Client: The target is a bacterial Lcl C-terminal domain-containing protein.

Target sequence: MTERFVENEDGTVTDTATGLVWQQSYHYAETGNYCSWYEANEYIEHLNRVQLGGHADWRLPDRLELQSLYEIAHTFESRGRTYTLHIDPVFEFGYGSCFWTWRSRLSGALGFEFDAGNMHWYPKASFSGTVRAVRGNLNPFLLIQHHETNAHTA

Starting minibinder: MKDYEFEIEEDFLFVLVKKTKKAKKIIKKIMEKLKERGLEPIGIFDDTDYYQMVYQVFDPEIVKEVDEEI

A model of the two together, with the target as the first chain:
Amino acid sequence: MTERFVENEDGTVTDTATGLVWQQSYHYAETGNYCSWYEANEYIEHLNRVQLGGHADWRLPDRLELQSLYEIAHTFESRGRTYTLHIDPVFEFGYGSCFWTWRSRLSGALGFEFDAGNMHWYPKASFSGTVRAVRGNLNPFLLIQHHETNAHTA
Amino acid sequence: MKDYEFEIEEDFLFVLVKKTKKAKKIIKKIMEKLKERGLEPIGIFDDTDYYQMVYQVFDPEIVKEVDEEI
């Protein structure tokens, strides 16, 4: 059993390696819908209004924060097919989801794809992504340590 | 802005090309020079006044070299 991720039993997970606190579920799992980047921001506002886990400081993650959750592989089977999961099983996860980050410029915003651990810039209004909210302070030193272990998987 | 502009933020290169009669030629040349260095765009946008391409570039000297070759 890994000790990196601690379930808080309130819909949140503490990552002891970074000190960040993550939403355990994610937008698509909660709503049944994908979202634009604008709708992702509205979802964050919703989580802060309802105070998920008793907190009101949820935000879209940075690309390095999402990358720190990316793992080489976990496999699972569903409906006769085998799927690869690139995140700790403590998190609720759907195969093939693209997760929005906070980064935007003009008509584009940056998304992170857990399938291959890749990033792409997508149209803010028309691309269908999803969200896993995070709270806490970005610590570049801690993220650099995890980035080094993940960078060689791309 | 000029006919095109390169902007670097972190390890992203943003290429803005003004929508003029020269735009397609400029885009083709920029994409060819970046492809010679093994780079492909990770985003392409058709905005109102310009085209935008986004690349991930870890070595800023590549950006300087390509800019000089355009």
């Amino acid at each position: 059993m890994t000790e990196r991720f601690v379930e808080n039993e309130d819909g949140t997970v503490t990552d002891t390696a970074t000190g960040l606190v993550w939403q355990q579920s994610y937008h698509y799992a909660e709503t049944g819908n994908y979202c634009s980047w604008y709708e992702a921001n509205e979802y964050i506002e919703h989580l802060n209004r309802v105070q998920l886990g008793g907190h009101a400081d949820w935000r879209l993650p940075d690309r390095l924060e999402l990358q720190s959750l990316y793992e080489i592989a976990h496999t699972f089977e569903s409906r006769g097919r085998t799927y690869t999961l690139h995140i700790d099983p403590v998190f609720e996860f759907g195969y093939g989801s693209c997760f929005w980050t906070w980064r935007s410029r003009l008509s584009g915003a940056l998304g992170f794809e857990f399938d291959a651990g890749n990033m792409h810039w997508y149209p803010k209004a028309s691309f269908s992504g999803t969200v896993r909210a995070v709270r806490g302070n970005l610590n570049p030193f801690l993220l650099i340590q995890h980035h080094e272990t993940n960078a060689h998987t791309a | 802005m000029k006919d095109y502009e390169f902007e670097i933020e972190e390890d992203f290169l943003f290429v803005l090309v003004k929508k003029t009669k020269k735009a397609k030629k400029i885009i083709k040349k920029i994409m060819e020079k970046l492809k010679e260095r093994g780079l492909e765009p990770i985003g392409i946008f058709d905005d109102t006044d310009y085209y935008q391409m986004v690349y991930q570039v870890f070595d800023p000297e590549i950006v300087k070299e390509v800019d000089e070759e355009i």

Consultant: All the structures and outcomes here are computed, and none has been tested in the laboratory.

Client: What happens with aspartate in place of the binder's Glu10?

Consultant: Predicted binding is essentially unchanged. In this binder loop, glutamate forms salt bridges with the target's Arg63 and Arg103. The shorter aspartate keeps only the Arg103 bridge, which seems to suffice. The starting design remains the reference, the best so far.

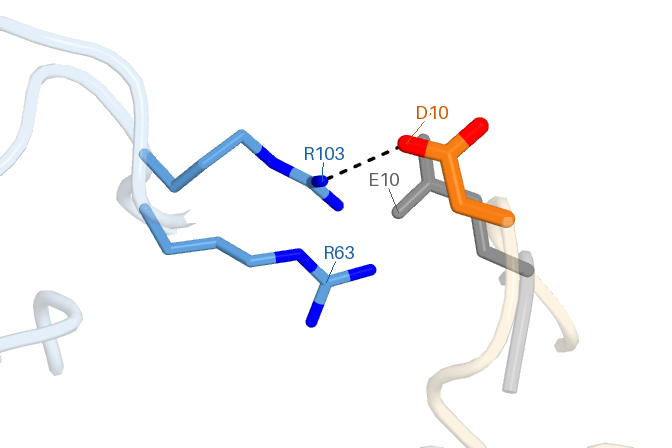
Aspartate in place of Glu10 by the target's Arg63 and Arg103, with the old side chain gray, the new one orange and target residues blue. Dashes in these pictures mark polar contacts in a single prediction; the text counts only contacts that most of the models share.

Client: And tryptophan in place of Phe14?

Consultant: Predicted affinity stays about level, so the reference stands. On the binder's second strand, either ring rests against the target's Arg105 and Trp121. Tryptophan also reaches target Leu106, but binder Gln52 loses its hydrogen bond to Arg105, perhaps offsetting the gain.

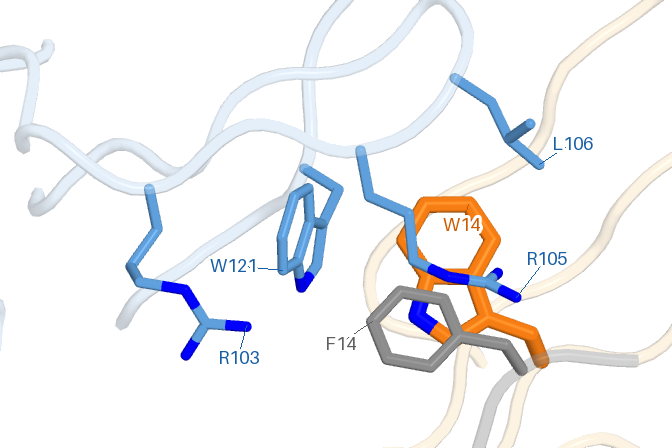
Tryptophan in place of Phe14, with target Arg103, Arg105, Leu106 and Trp121.

Client: What about leucine in place of Phe45 together with arginine in place of Gln52?

Consultant: Predicted binding is greatly reduced, and the candidate has no reliable docked position. Phe45, on the third strand, had covered the target's Gly108, Trp121, Tyr122 and Pro123, while Gln52, on the fourth, hydrogen-bonded to Arg105. Leucine may cover too little, or the new arginine may repel Arg105, but the effects cannot be separated.

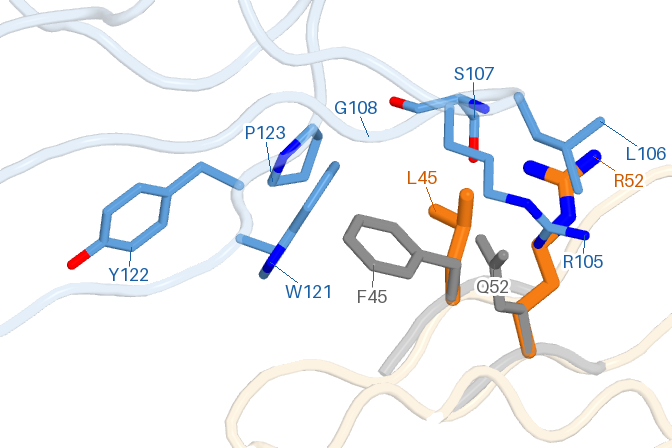
Leucine in place of Phe45 and arginine in place of Gln52, laid onto the earlier pose near target Arg105, Gly108, Trp121, Tyr122 and Pro123.

Client: Suppose we have aspartate in place of Glu7 and glutamate in place of Asp11?

Consultant: Predicted affinity increases, making this the reference. Asp7, on the first strand, keeps the salt bridge to target Arg105 and now also lies against it. Glu11 retains the loop's bridge to target Arg63. Binder Ile42 gains contact with target His120, while Gln52's hydrogen bond disappears. The acids may fit better at these lengths, though neither mutation can be credited alone.

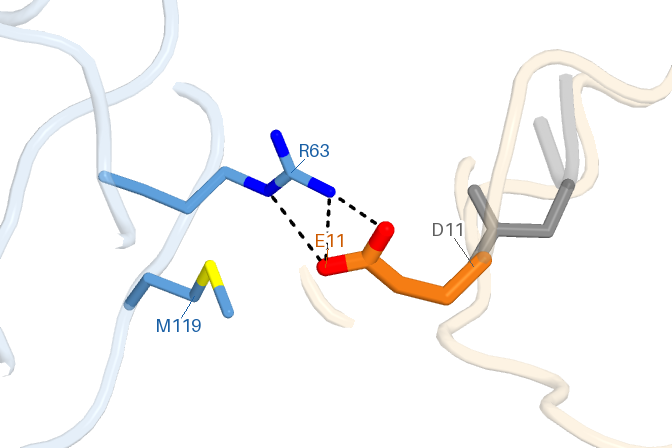
Glutamate in place of Asp11, with target Arg63 and Met119.

Client: How does glutamate in place of Asp47 fare?

Consultant: It is computed to be favorable and is carried forward. Aspartate in this binder loop hydrogen-bonded to the target's Ser107. Glutamate keeps that bond, adds one to the serine's backbone, and nestles against Leu106 and Ser107. Binder Gln52 also regains its bond to Arg105. The extra reach may help in this setting.

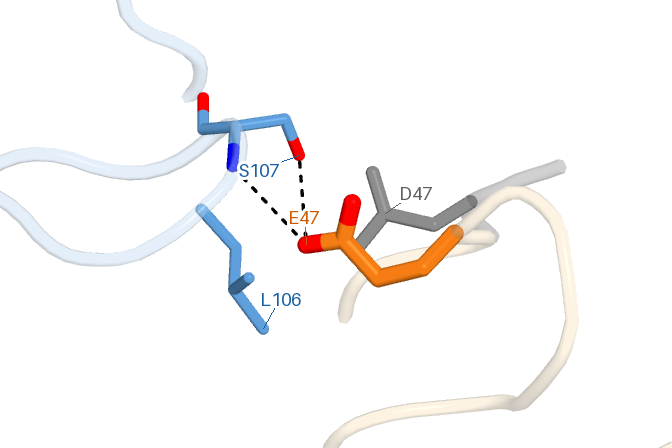
Glutamate in place of Asp47, with target Leu106 and Ser107.

Client: What of tryptophan in place of Glu11 with threonine in place of Ile42?

Consultant: Predicted affinity decreases sharply, leaving no trustworthy binding arrangement. Tryptophan cannot replace Glu11's salt bridge to target Arg63. Ile42, on the third strand, had lain against target His120 and Trp121 and formed a backbone-to-backbone hydrogen bond with Trp121. Threonine could keep that bond but offers less nonpolar surface. Either mutation could be responsible.

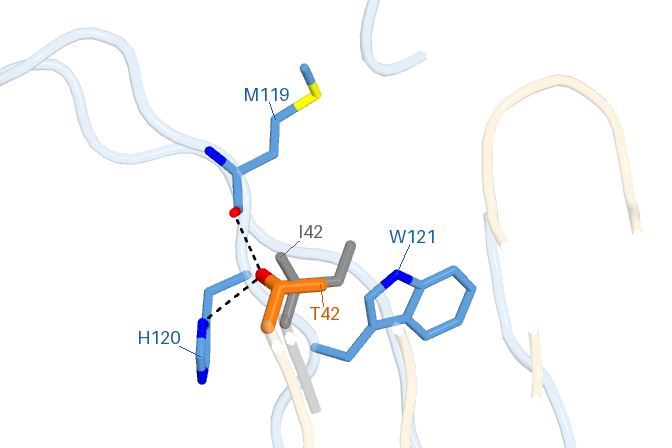
Threonine in place of Ile42, with target Met119, His120 and Trp121.

Client: And glutamine in place of Glu11 with alanine in place of Val54?

Consultant: The pair is computed to be strongly unfavorable, and the binder's placement becomes uncertain. Glutamine removes the charge that paired with target Arg63, while alanine trims a fourth-strand side chain that touched target Trp121. Both losses may matter.

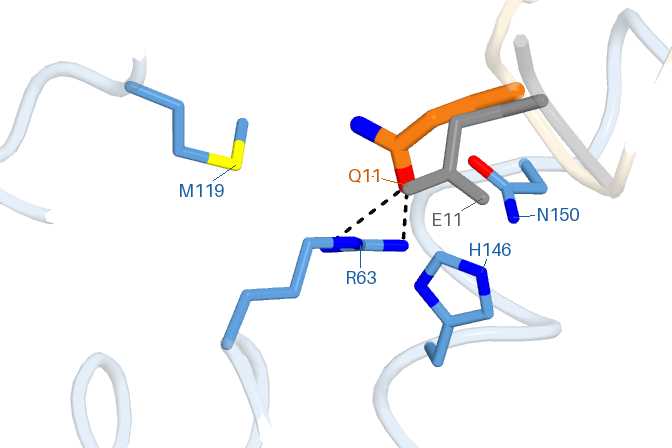
Glutamine in place of Glu11, with target Arg63, Met119, His146 and Asn150.

Client: What does tryptophan in place of Gln52 do?

Consultant: Predicted binding is improved, and this becomes the reference. The hydrogen bond to target Arg105 gives way to a broad ring lying against Arg105, Leu106 and Gly108. Aromatic faces suit arginine and leucine, and glycine leaves room for a close approach, which plausibly explains the gain.

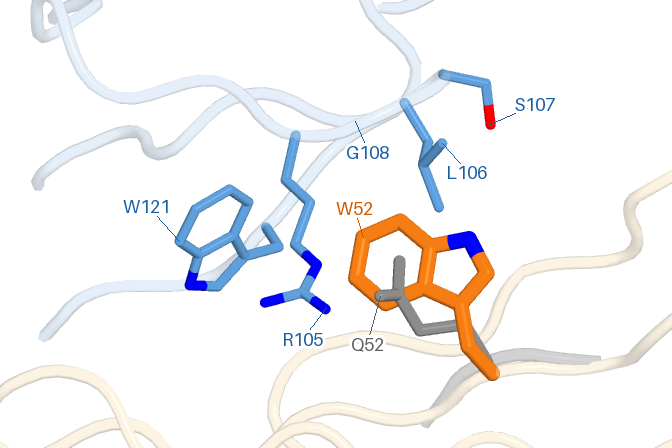
Tryptophan in place of Gln52, with target Arg105, Leu106, Ser107, Gly108 and Trp121.

Client: And valine in place of Tyr50?

Consultant: Predicted affinity increases, so the reference now carries Val50. The tyrosine, on the fourth strand, touched target Leu106, whereas valine makes no lasting contact with the target. The contacts do not explain the improvement, though valine's preference for strands might contribute.

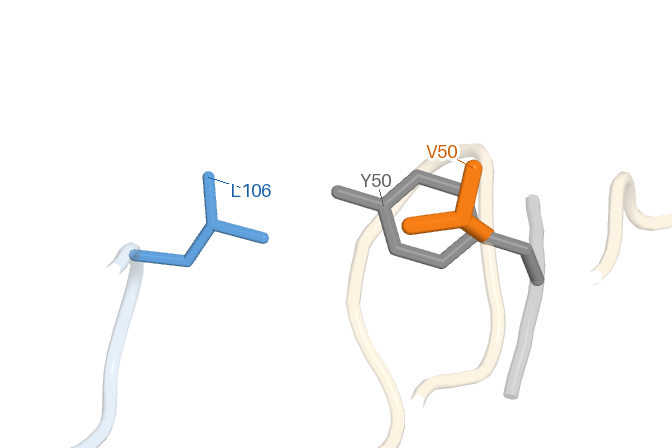
Valine in place of Tyr50, with target Leu106.

Client: What if we put aspartate back in place of Glu47?

Consultant: Predicted binding is about the same, and Glu47 stays. Aspartate keeps a hydrogen bond to target Ser107 but gives up the backbone bond and the Leu106 contact. Glutamate's earlier advantage may depend on its surroundings, which now include Trp52 against Leu106.

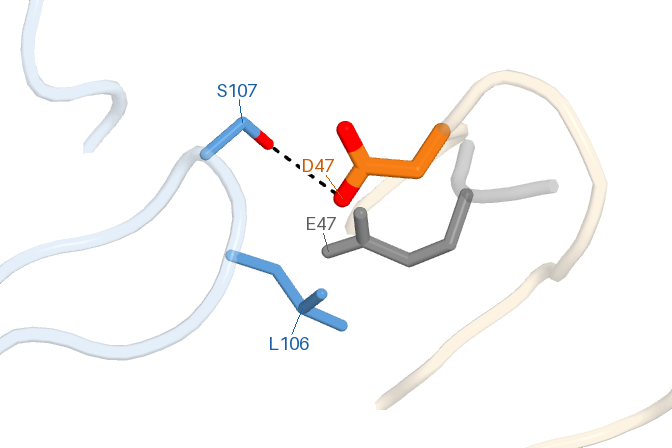
Aspartate in place of Glu47, with target Leu106 and Ser107.

Client: And serine in place of Glu47?

Consultant: That is computed to be unfavorable. Serine also hydrogen-bonds to target Ser107 without reaching its backbone or Leu106, and binder Phe45 loses contact with Ser107. Since aspartate is tolerated, the acidic group may matter more than length.

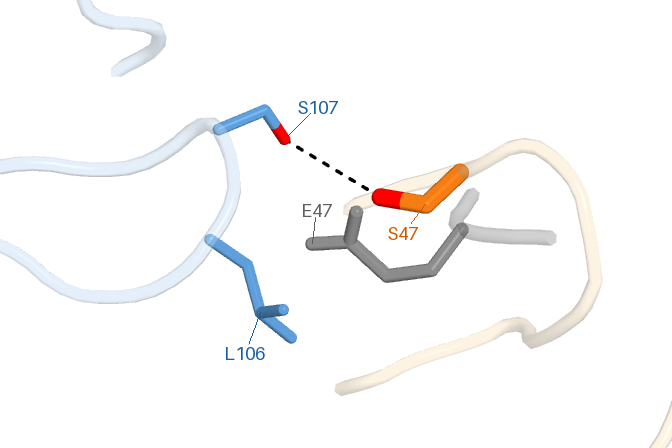
Serine in place of Glu47, with target Leu106 and Ser107.

Client: How about arginine in place of Glu10?

Consultant: Predicted affinity decreases. Arginine finds a salt bridge with target Asp62, but forfeits those with Arg63 and Arg103 and brings positive charge close to Arg103. Binder Gln56 picks up target Met119, while Phe12 loses Arg63 and Ile42 loses His120. Charge reversal seems ill suited to this patch.

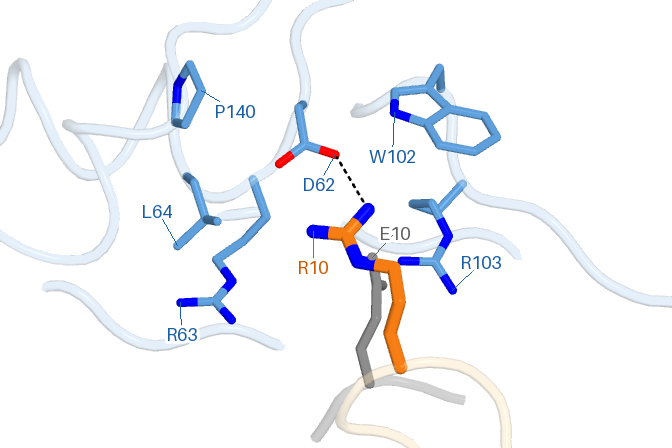
Arginine in place of Glu10, with target residues including Asp62, Arg63 and Arg103.

Client: What follows from valine in place of Phe12?

Consultant: Predicted binding is greatly reduced. From the second strand, Phe12 sat against the target's Arg63, Leu110, Met119 and Trp121, whereas valine only grazes Arg103. Binder Glu10 also loses Arg63, Phe45 loses Ser107, and Glu47 loses Leu106. The ring probably anchors the wider interface.

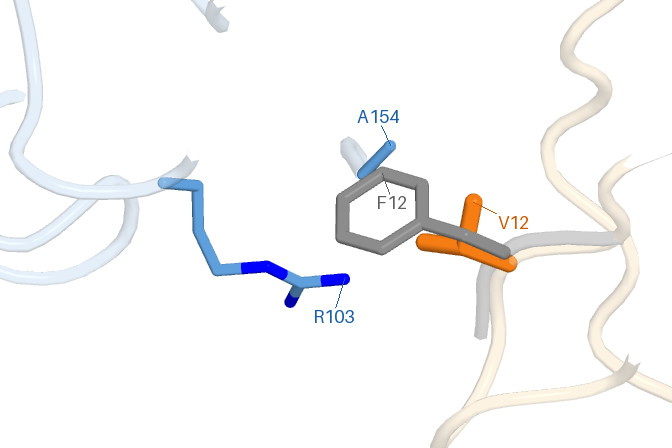
Valine in place of Phe12, with the old binder laid onto the new pose and target Arg103 and Ala154 drawn.

Client: And methionine in place of Glu10 with aspartate in place of Glu47?

Consultant: The combination is computed to be unfavorable. Methionine merely brushes target Arg103, with no salt bridges, and Asp47 holds only its bond to Ser107. Binder Gln56 gains Met119, but Phe12 loses Arg63 and Phe45 loses Ser107. Asp47 alone makes little difference, so methionine is the likelier cause.

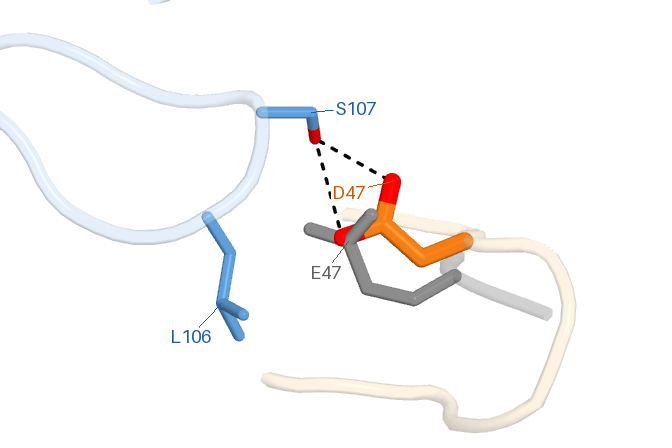
Aspartate in place of Glu47, with target Leu106 and Ser107.

Client: What about glycine in place of Phe14?

Consultant: Predicted affinity decreases steeply. The packing against target Arg105 and Trp121 vanishes. Binder Trp52 now meets Trp121 but leaves Gly108, and Phe45 loses Ser107. Given that tryptophan is tolerated, this position appears to need bulk, and glycine may also loosen the strand.

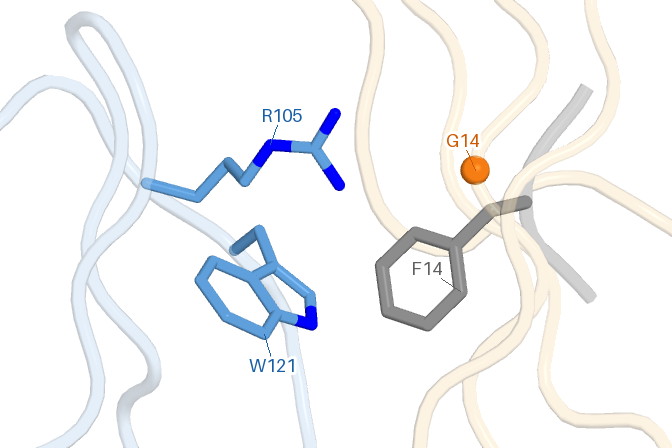
Glycine in place of Phe14, with target Arg105 and Trp121.

Client: And valine in place of Glu10?

Consultant: It is computed to be highly unfavorable. The bridges to target Arg63 and Arg103 go, and valine holds no stable contact. Again binder Gln56 gains Met119 while Phe12 loses Arg63 and Phe45 loses Ser107. A branched, nonpolar side chain has little to offer these arginines.

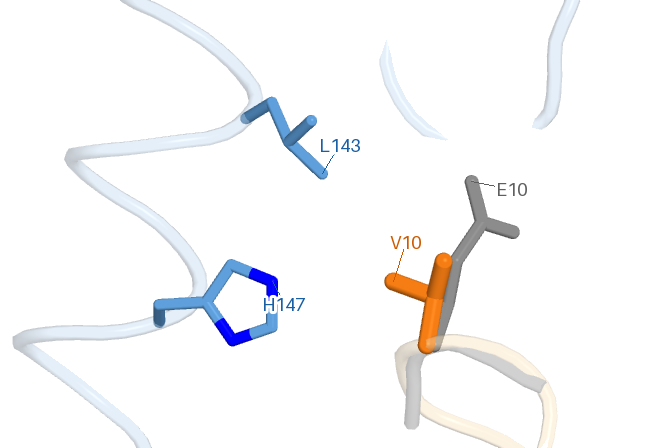
Valine in place of Glu10, with the old binder laid onto the new pose and target Leu143 and His147 drawn.

Client: How does threonine in place of Glu10 compare with the reference?

Consultant: Predicted binding is reduced. Threonine trades the salt bridges for a hydrogen bond to target Arg103, with the same shifts at binder Phe12, Phe45 and Gln56. Its hydroxyl may soften the loss compared with valine, but apparently cannot replace a negative charge.

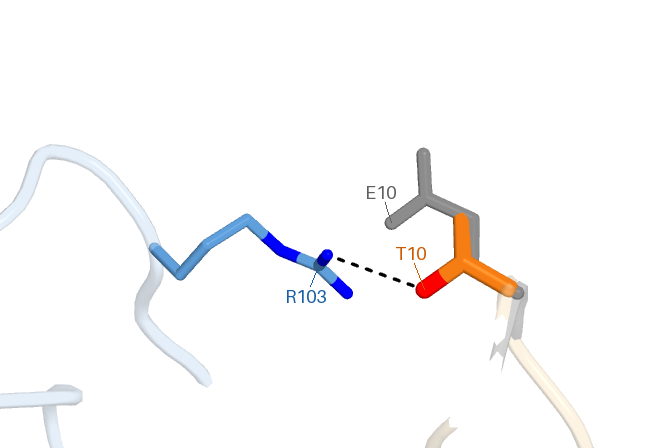
Threonine in place of Glu10, with the old binder laid onto the new pose and target Arg103 drawn.

Client: And proline in place of Glu11?

Consultant: Predicted affinity decreases. Proline touches target Arg63 but cannot form a salt bridge, and neighboring Glu10 loses its bridges to Arg63 and Arg103. The rigid ring may reshape the binder loop.

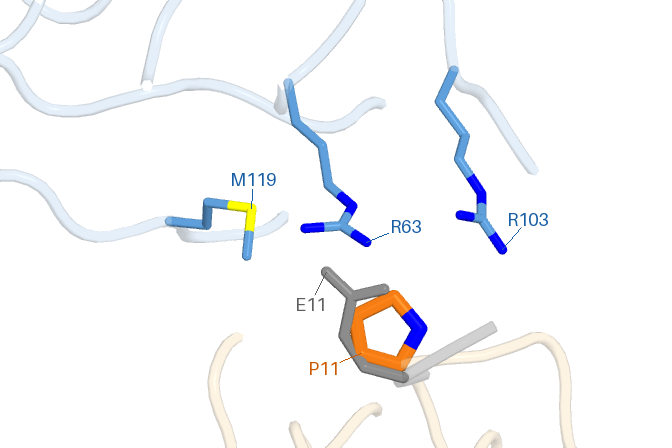
Proline in place of Glu11, with target Arg63, Arg103 and Met119.

Client: Which design is best overall?

Consultant: The one carrying Asp7, Glu11, Glu47, Val50 and Trp52. Its predicted binding is greatly improved over the start, and its interface is modelled with confidence.

Final sequence: MKDYEFDIEEEFLFVLVKKTKKAKKIIKKIMEKLKERGLEPIGIFDETDVYWMVYQVFDPEIVKEVDEEI

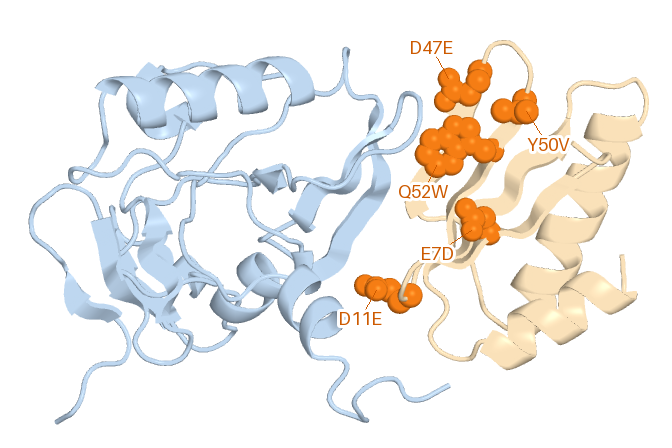
The whole final complex, with the target pale blue, the binder pale orange and side chains that differ from the start as orange spheres.

Client: So what does this target want from a binder?

Consultant: The predictions favor a nonpolar, largely aromatic core around the target's Trp121, flanked by acids. Binder Phe12 and a large ring at position 14 appear central. Phe45, Ile42 with its backbone bond, and Val54 complete the core, although each is tested only alongside another mutation. Tryptophan at 52 suits the target's Arg105 to Gly108 loop, and valine is preferred to tyrosine at 50.

Around the edge, binder acids at 7 and 9 meet target Arg105, the acid at 10 meets Arg103 and Arg63, that at 11 meets Arg63, and that at 47 meets Ser107. Either acid serves at 10 or 47. The predictions argue against small residues at 12 or 14, neutral or positive ones at 10, proline at 11 and serine at 47.